# Mutating a minibinder against a fructose-specific PTS IIA component

The target is the putative fructose-specific IIA component of a PTS system.

Target sequence: MGVKIDFLSISNMDLNTKEEAILQLVNVLEKADYLADKSLFEQAILERERTLSTYIGHEIGLPHAQSSGVKEPCVVVGKLSKPVKWTTENEYVQIVFLIAVPEDNQNNLHLKVLSNLARLLMHEDFRMKLSELDDTATVALLNKSVKEDN

Starting binder: MTKEEARKRLLDLIERVKNNKDYVKYAEQALIGLLRFILWLLENGIITVEDAIDNRNYIKKEFKKALKEARAKQ

This is the structural model for those sequences.
């Protein structure tokens, strides 16, 4: 039995900075009860992003952290109303995948779905479909696509 | 293969992509970002060595394909 990961989606995020985007998506996790300690997770994910930007091309950012502040693994998809600067090299993001992973004290955390997600994000047809979907359809597509290893 | 061997192969591929002058800059950033994410998943035990290497090899194929296409357009 593999560990299940949940997907959430929010659209029309109107903000100006990478930090604002990350913090708003952390609030989505907190409101949905995925965090044991919001402040601890915020610190972890901002520090990870500061160390080396999580820009993965194609206007997609992939901020991620593993923290004891996370109760259950979750990915939040945030679609920004306008592109936001993500790197000092003038690379902009319009879709954010914020990835929250709990600490794995028993080495039972095998989230192959995250490596499947990375592979899917390489494909232009998948990225274009994501950009066009509403929140409900986005979650449905992700559940279908990353859990079916094609 | 060991976790340390897989880590080294991911890092080597990251450097190869970073140092390729014929590759479109935005495409280089995309592959590097994904390789770093896979490395992070491996380092933290979130995925297996097999999964990490499968994804590294997949990304390497995509890098070679993108490079061939970029050279054909020059």
């Amino acid at each position: 039995m593999g560990v299940k990961i949940d997907f959430l989606s929010i659209s029309n995020m109107d903000l100006n900075t990478k930090e604002e985007a990350i913090l708003q998506l952390v609030n989505v996790l907190e409101k949905a009860d995925y965090l044991a300690d919001k402040s601890l997770f915020e610190q972890a994910i901002l520090e990870r992003e500061r160390t080396l930007s999580t820009y993965i091309g194609h206007e997609i950012g992939l901020p991620h952290a593993q923290s004891s502040g996370v109760k259950e693994p979750c990915v939040v998809v945030g679609k920004l109303s306008k592109p936001v600067k993500w790197t000092t090299e003038n690379e902009y993001v319009q879709i954010v995948f914020l990835i929250a992973v709990p600490e794995d004290n028993q080495n039972n955390l095998h989230l192959k779905v995250l490596s499947n997600l990375a592979r899917l994000l390489m494909h232009e047809d998948f990225r274009m479909k994501l950009s066009e979907l509403d929140d409900t359809a986005t979650v449905a597509l992700l559940n279908k696509s990353v859990k079916e290893d094609n | 293969m060991t976790k340390e061997e897989a880590r080294k192969r991911l890092l080597d591929l990251i450097e190869r992509v970073k140092n390729n002058k014929d590759y479109v800059k935005y495409a280089e950033q995309a592959l590097i970002g994904l390789l770093r994410f896979i490395l992070w998943l491996l380092e933290n035990g979130i995925i297996t060595v097999e999964d990490a290497i499968d994804n590294r090899n997949y990304i390497k194929k995509e890098f070679k394909k993108a490079l061939k296409e970029a050279r054909a357009k020059q």

Every structure and every change in binding described here comes from prediction, with nothing measured.

## 1. Asn44Ser

Q: What happens when the starting binder takes Asn44Ser, in helix 2?

A: Predicted binding is greatly reduced. Asn44 only grazes the target's Gln66, yet the serine mutant cannot be placed on the target with confidence. So light a contact does not explain so large a loss. The starting design remains the running best.

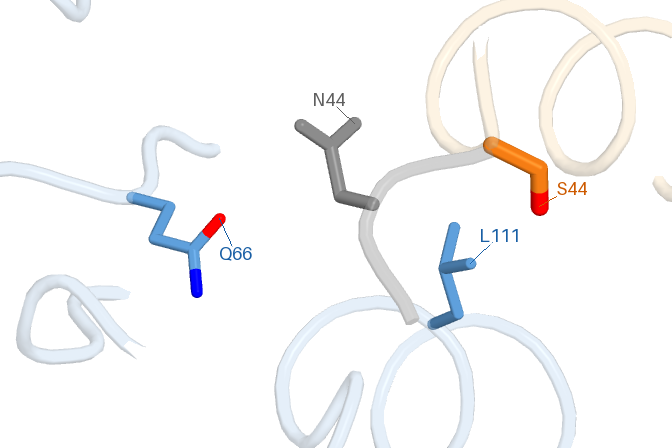
Asn44Ser, with the old side chain in gray, the new one in orange, and target residues Gln66 and Leu111 in blue. These views use one predicted model apiece and draw its polar contacts as dashes; the text follows the consensus of the predictions, so the two can differ.

## 2. Ala30Thr and Asn55Asp

Q: How does Ala30Thr in helix 2 fare together with Asn55Asp in helix 3?

A: Predicted binding is improved, and both mutations enter the running best. Ala30 scarcely meets the target, whereas threonine hydrogen-bonds to its His58 and the backbone of its Ile56. Asp55 keeps asparagine's packing against target Ser115, adds a hydrogen bond to it, and forms a salt bridge with target Arg119. Either set of polar contacts could account for the gain.

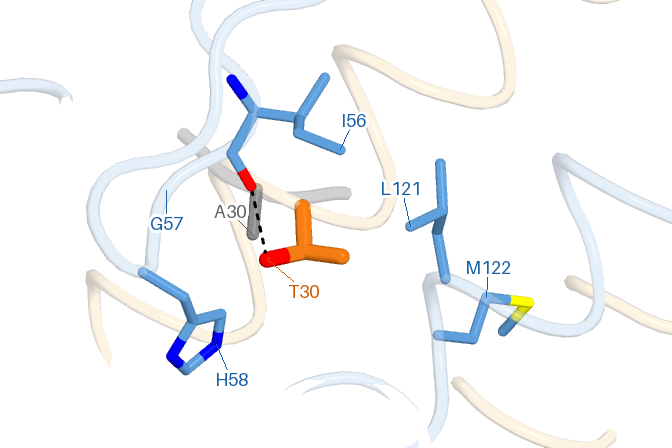
Ala30Thr beside target residues Ile56, Gly57, His58, Leu121 and Met122.

## 3. Asp54Tyr and Asp55Val

Q: What follows from Asp54Tyr and Asp55Val, neighbors in helix 3?

A: The pair is predicted to be severely damaging and is dropped. Asp54 has a backbone hydrogen bond with target Arg119, while Asp55 engages target Ser115 and Arg119. The mutant has no reliable binding arrangement. Valine cannot supply aspartate's salt bridge, which is a plausible cause, but the tyrosine may also contribute.

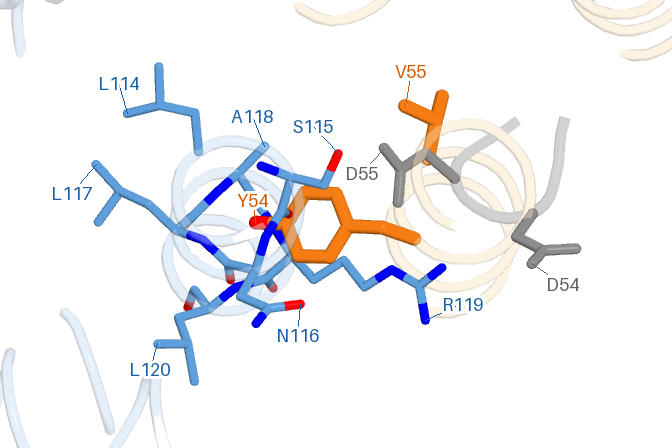
Asp54Tyr and Asp55Val, laid onto the earlier design's pose, near target residues Ser115, Ala118 and Arg119.

## 4. Ile46Gln

Q: What does Ile46Gln do in the binder loop after helix 2?

A: The mutant ranks far lower, so isoleucine stays. Ile46 rests against target Val101 and Leu111, and its backbone hydrogen-bonds to that of Leu111. With glutamine, the binder's placement becomes uncertain. A polar amide probably suits this hydrophobic patch poorly.

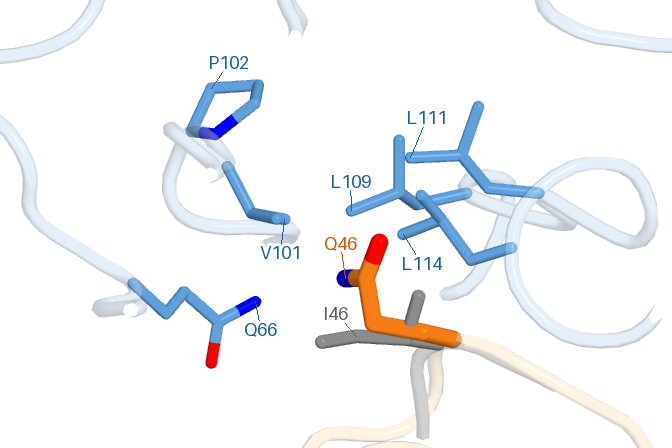
Ile46Gln, overlaid on the earlier design's pose, among target residues Gln66, Val101, Leu111 and Leu114.

## 5. Leu31Ala

Q: What is the effect of shortening a helix 2 side chain with Leu31Ala?

A: Predicted binding is essentially unchanged, and the running best keeps leucine. Both side chains merely brush target Met122. Elsewhere, among other shifts, binder Thr30 gains packing against Met122 while binder Tyr58 loses it, so the changes may offset one another.

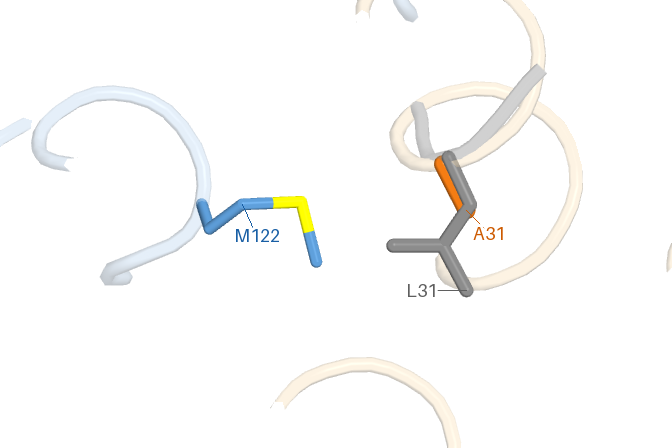
Leu31Ala next to target Met122.

## 6. Gln29Phe

Q: How does the design respond to Gln29Phe, in helix 2?

A: The modelled interaction gets much weaker, and the mutation is discarded. Gln29 hydrogen-bonds to target Glu91, while the mutant yields no dependable complex. A bulky, nonpolar ring may be hard to accommodate beside that carboxylate, so the lost hydrogen bond need not be the cause.

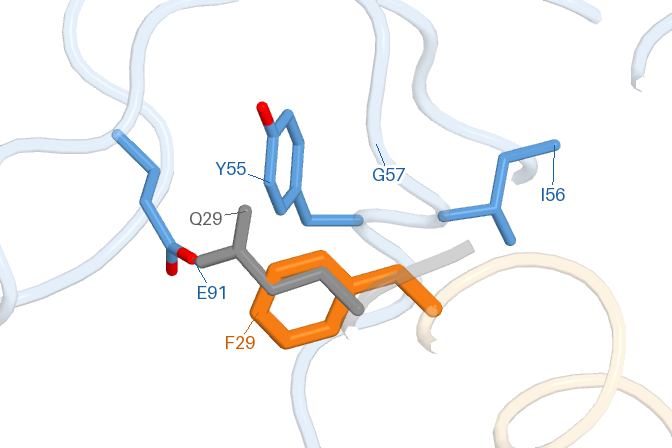
Gln29Phe with target residues Tyr55, Ile56, Gly57 and Glu91.

## 7. Tyr26Gly

Q: What if Tyr26Gly removes a helix 2 side chain altogether?

A: The mutant ranks higher and becomes the running best. Tyr26 makes only glancing contact with target His58, and glycine holds no consistent contact in this mutant. The ring appears dispensable, but the contacts do not explain the gain, and glycine usually destabilizes a helix.

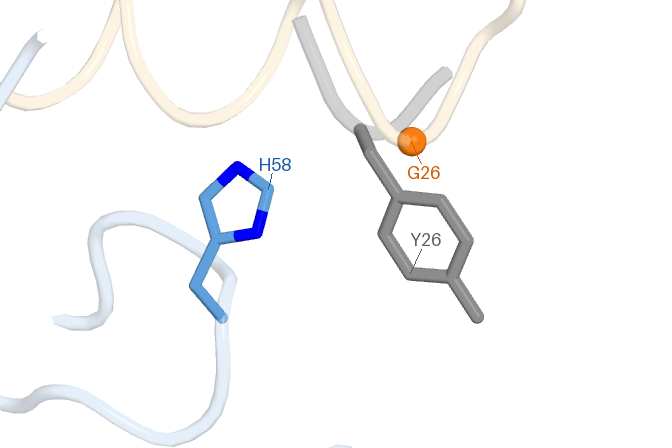
Tyr26Gly near target His58.

## 8. Leu31Ala with Gly26 in place

Q: How does Leu31Ala behave now that the binder carries Gly26?

A: It is predicted to be advantageous and joins the running best. Alanine, like leucine, only skims target Met122. Binder Gln29 gains packing against target Gly57, binder Thr30 shifts its packing from target His58 to Met122, and binder Tyr58 loses its contact with Met122. The same mutation is neutral alongside Tyr26, which suggests that its value depends on the surrounding helix.

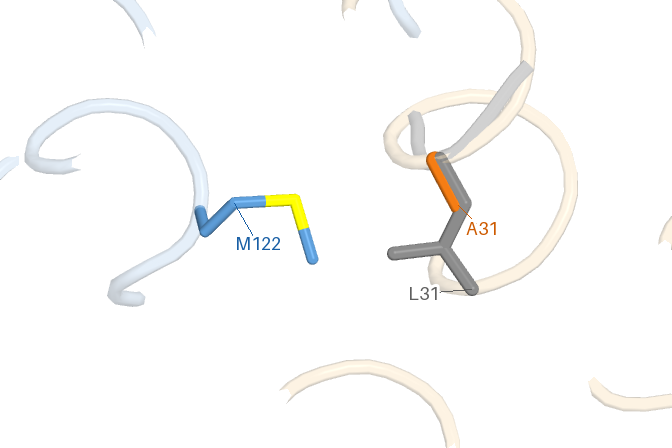
Leu31Ala alongside target Met122.

## 9. Gly33Trp

Q: What comes of Gly33Trp, which puts the largest side chain into helix 2?

A: Predicted binding is sharply reduced, and glycine is retained. Gly33 lightly touches target Tyr55 and Ile56. Tryptophan lies along the target from Leu52 to Ile56 and hydrogen-bonds to the backbone of its Ser53 and Tyr55. However, binder Leu34 loses target Ile56, and binder Glu62 loses target Met122. The ring probably wedges neighboring surfaces apart, despite its own new contacts.

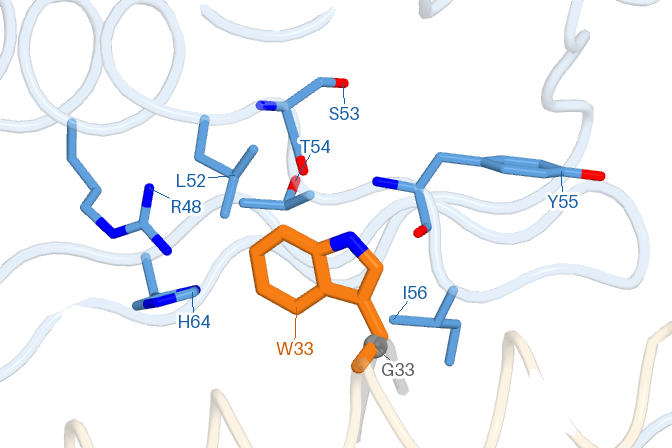
Gly33Trp with target residues Arg48, Leu52 through Ile56, and His64.

## 10. Asn44His

Q: Where does Asn44His, in helix 2, rank?

A: It ranks about level with the running best and is not adopted. Histidine packs against target Gln66, which asparagine hardly reaches. Given the serine result, this position may prefer a polar side chain with more reach than serine offers.

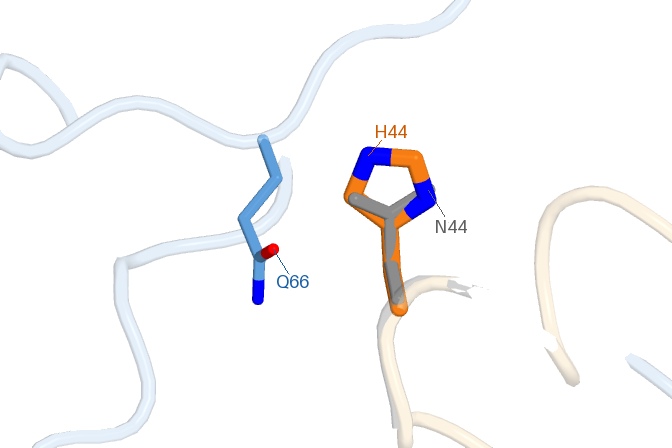
Asn44His beside target Gln66.

## 11. Gly45Glu

Q: What happens when Gly45Glu adds a charge to the binder's loop?

A: The mutation is predicted to be tolerated, and the running best stands. Glycine grazes target Leu109, and glutamate makes similarly faint contact with target Asn107 and Leu109. The charge seems to find neither a partner nor an obstacle.

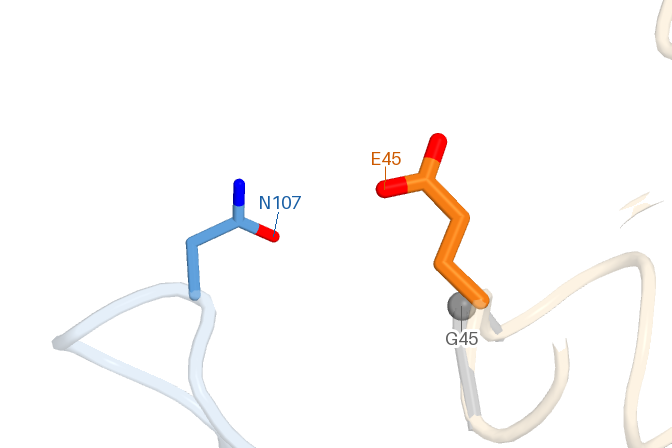
Gly45Glu near target Asn107.

## 12. Tyr58Phe

Q: What does removing a hydroxyl from helix 3 with Tyr58Phe do?

A: Predicted binding is about unchanged, so tyrosine stays. Phenylalanine gives up the hydrogen bond to target His123, but still lies against target Arg119 and adds packing with target Met122. Binder Glu62 now hydrogen-bonds to His123. The ring appears to matter more than its hydroxyl.

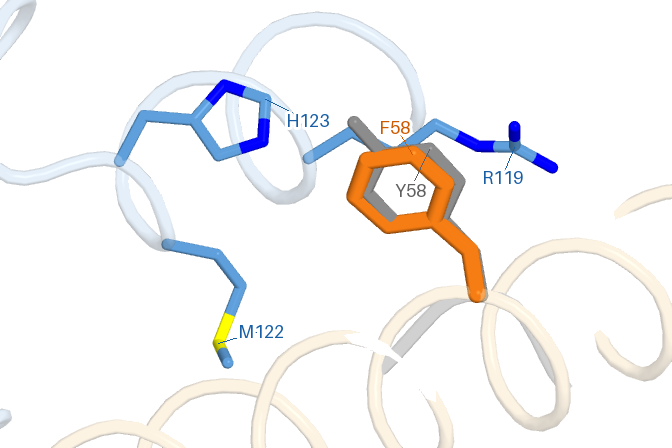
Tyr58Phe with target residues Arg119, Met122 and His123.

## 13. Gln29Glu

Q: How does Gln29Glu, an amide-to-acid swap in helix 2, compare?

A: The modelled interaction is about as strong as before, and Gln29 is kept. Glutamate preserves the packing against target Gly57 but loses the hydrogen bond to target Glu91, bringing like charges close. That bond therefore seems optional. Taken with the phenylalanine result, this points to size and polarity as the requirements.

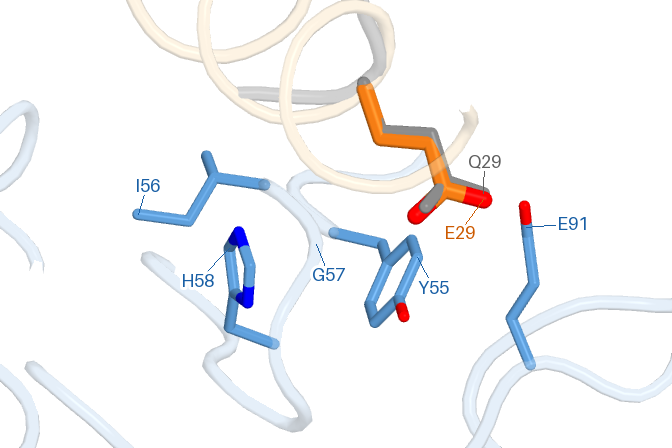
Gln29Glu among target residues Tyr55 through His58 and Glu91.

## 14. Ile46Tyr and Tyr58Trp

Q: What results from combining Ile46Tyr in the loop with Tyr58Trp in helix 3?

A: The mutant ranks lower, and neither mutation is carried forward. Tyr46 keeps isoleucine's contacts and adds a hydrogen bond to target Gln66. Trp58 stays against target Arg119 but trades the hydrogen bond with target His123 for packing. Elsewhere, binder Phe37 no longer packs against target Ala118, nor binder Asp55 against target Ser115. The added bulk may shift the fit, though neither mutation can be blamed alone.

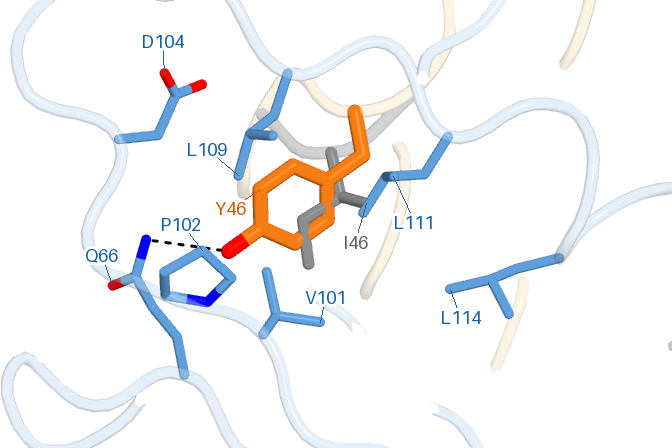
Ile46Tyr with target residues Gln66, Val101, Leu111 and Leu114.

## 15. Ala31Ile and Leu34Met

Q: How do Ala31Ile and Leu34Met fare together in helix 2?

A: The pair is predicted to be damaging, leaving the running best in place. Isoleucine, like alanine, hardly meets target Met122, and Met34 covers the same target residues as leucine: Ile56, Ala118, Leu121 and Met122. These contacts do not explain the loss. Renewed bulk at position 31 or methionine's flexibility could each contribute.

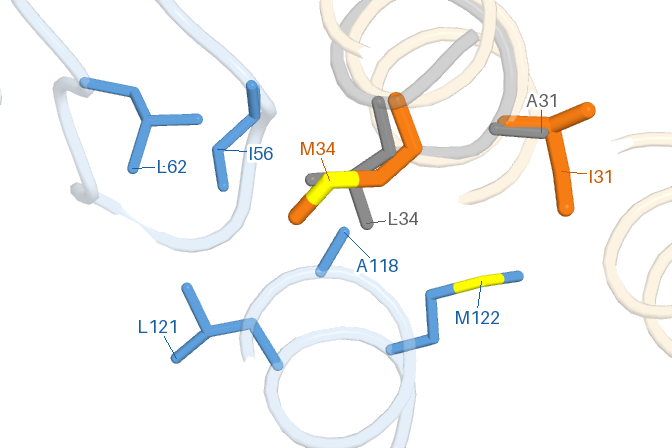
Ala31Ile and Leu34Met near target residues Ile56, Leu62, Ala118, Leu121 and Met122.

## 16. Tyr58Gln

Q: What happens when Tyr58Gln replaces a helix 3 ring with an amide?

A: The modelled interaction gets weaker, and tyrosine remains. Tyr58 lies against target Arg119 and hydrogen-bonds to target His123, whereas glutamine only brushes His123. Since phenylalanine is tolerated, the likelier cause is the loss of a flat ring against the arginine.

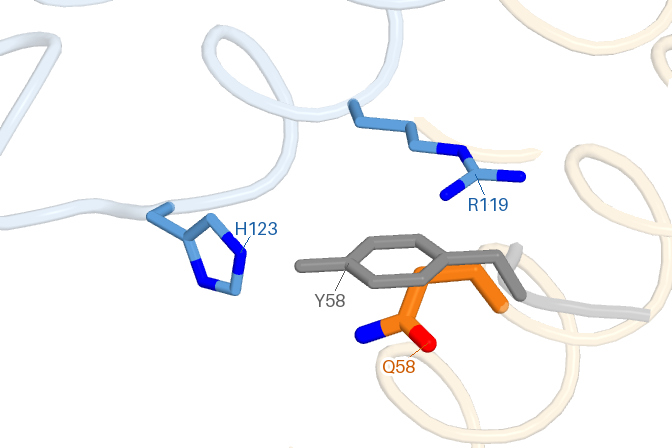
Tyr58Gln beside target residues Arg119 and His123.

## The overall best and what the target wants

The overall best is mutant 8, which carries Tyr26Gly, Ala30Thr, Leu31Ala and Asn55Asp. It ranks far higher than the starting design, and its interface is predicted with confidence.

Final binder: MTKEEARKRLLDLIERVKNNKDYVKGAEQTAIGLLRFILWLLENGIITVEDAIDDRNYIKKEFKKALKEARAKQ

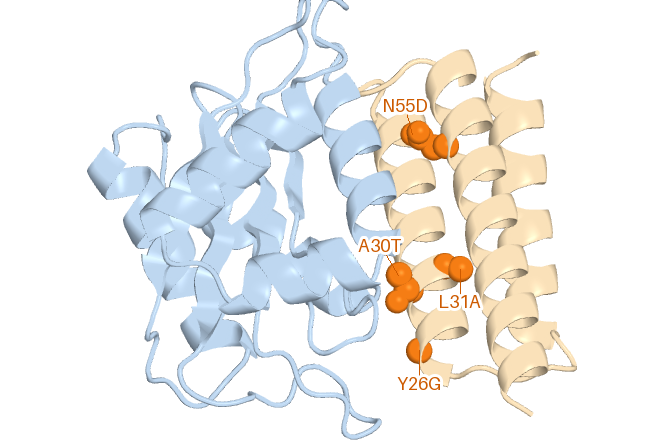
The whole final complex, with the target in pale blue, the binder in pale orange, and side chains that differ from the start as orange spheres.

The predictions favor a hydrophobic face on binder helix 2. Leu34 covers target Ile56, Ala118, Leu121 and Met122. Binder Phe37, Trp40 and Leu41, which no mutant tests, cover a surface that includes target His64, Ile99, Val101 and Leu114. In the binder's loop, hydrophobic Ile46 is favored against target Val101 and Leu111.

Around this core, the predictions favor binder Thr30 and Asp55, tested as a pair: a hydroxyl for target Ile56 and His58, and a carboxylate for target Ser115 and Arg119. Binder position 58 does best with tyrosine or phenylalanine, position 29 with glutamine or glutamate, and position 44 with asparagine or histidine. Small residues are favored at 26 and, once glycine is there, at 31.

In the binder, the predictions argue against phenylalanine at 29, tryptophan at 33, serine at 44, and glutamine at 46 or 58. They also disfavor the tested pairs that remove the aspartates at 54 and 55, enlarge the side chains at 46 and 58, or combine Ile31 with Met34.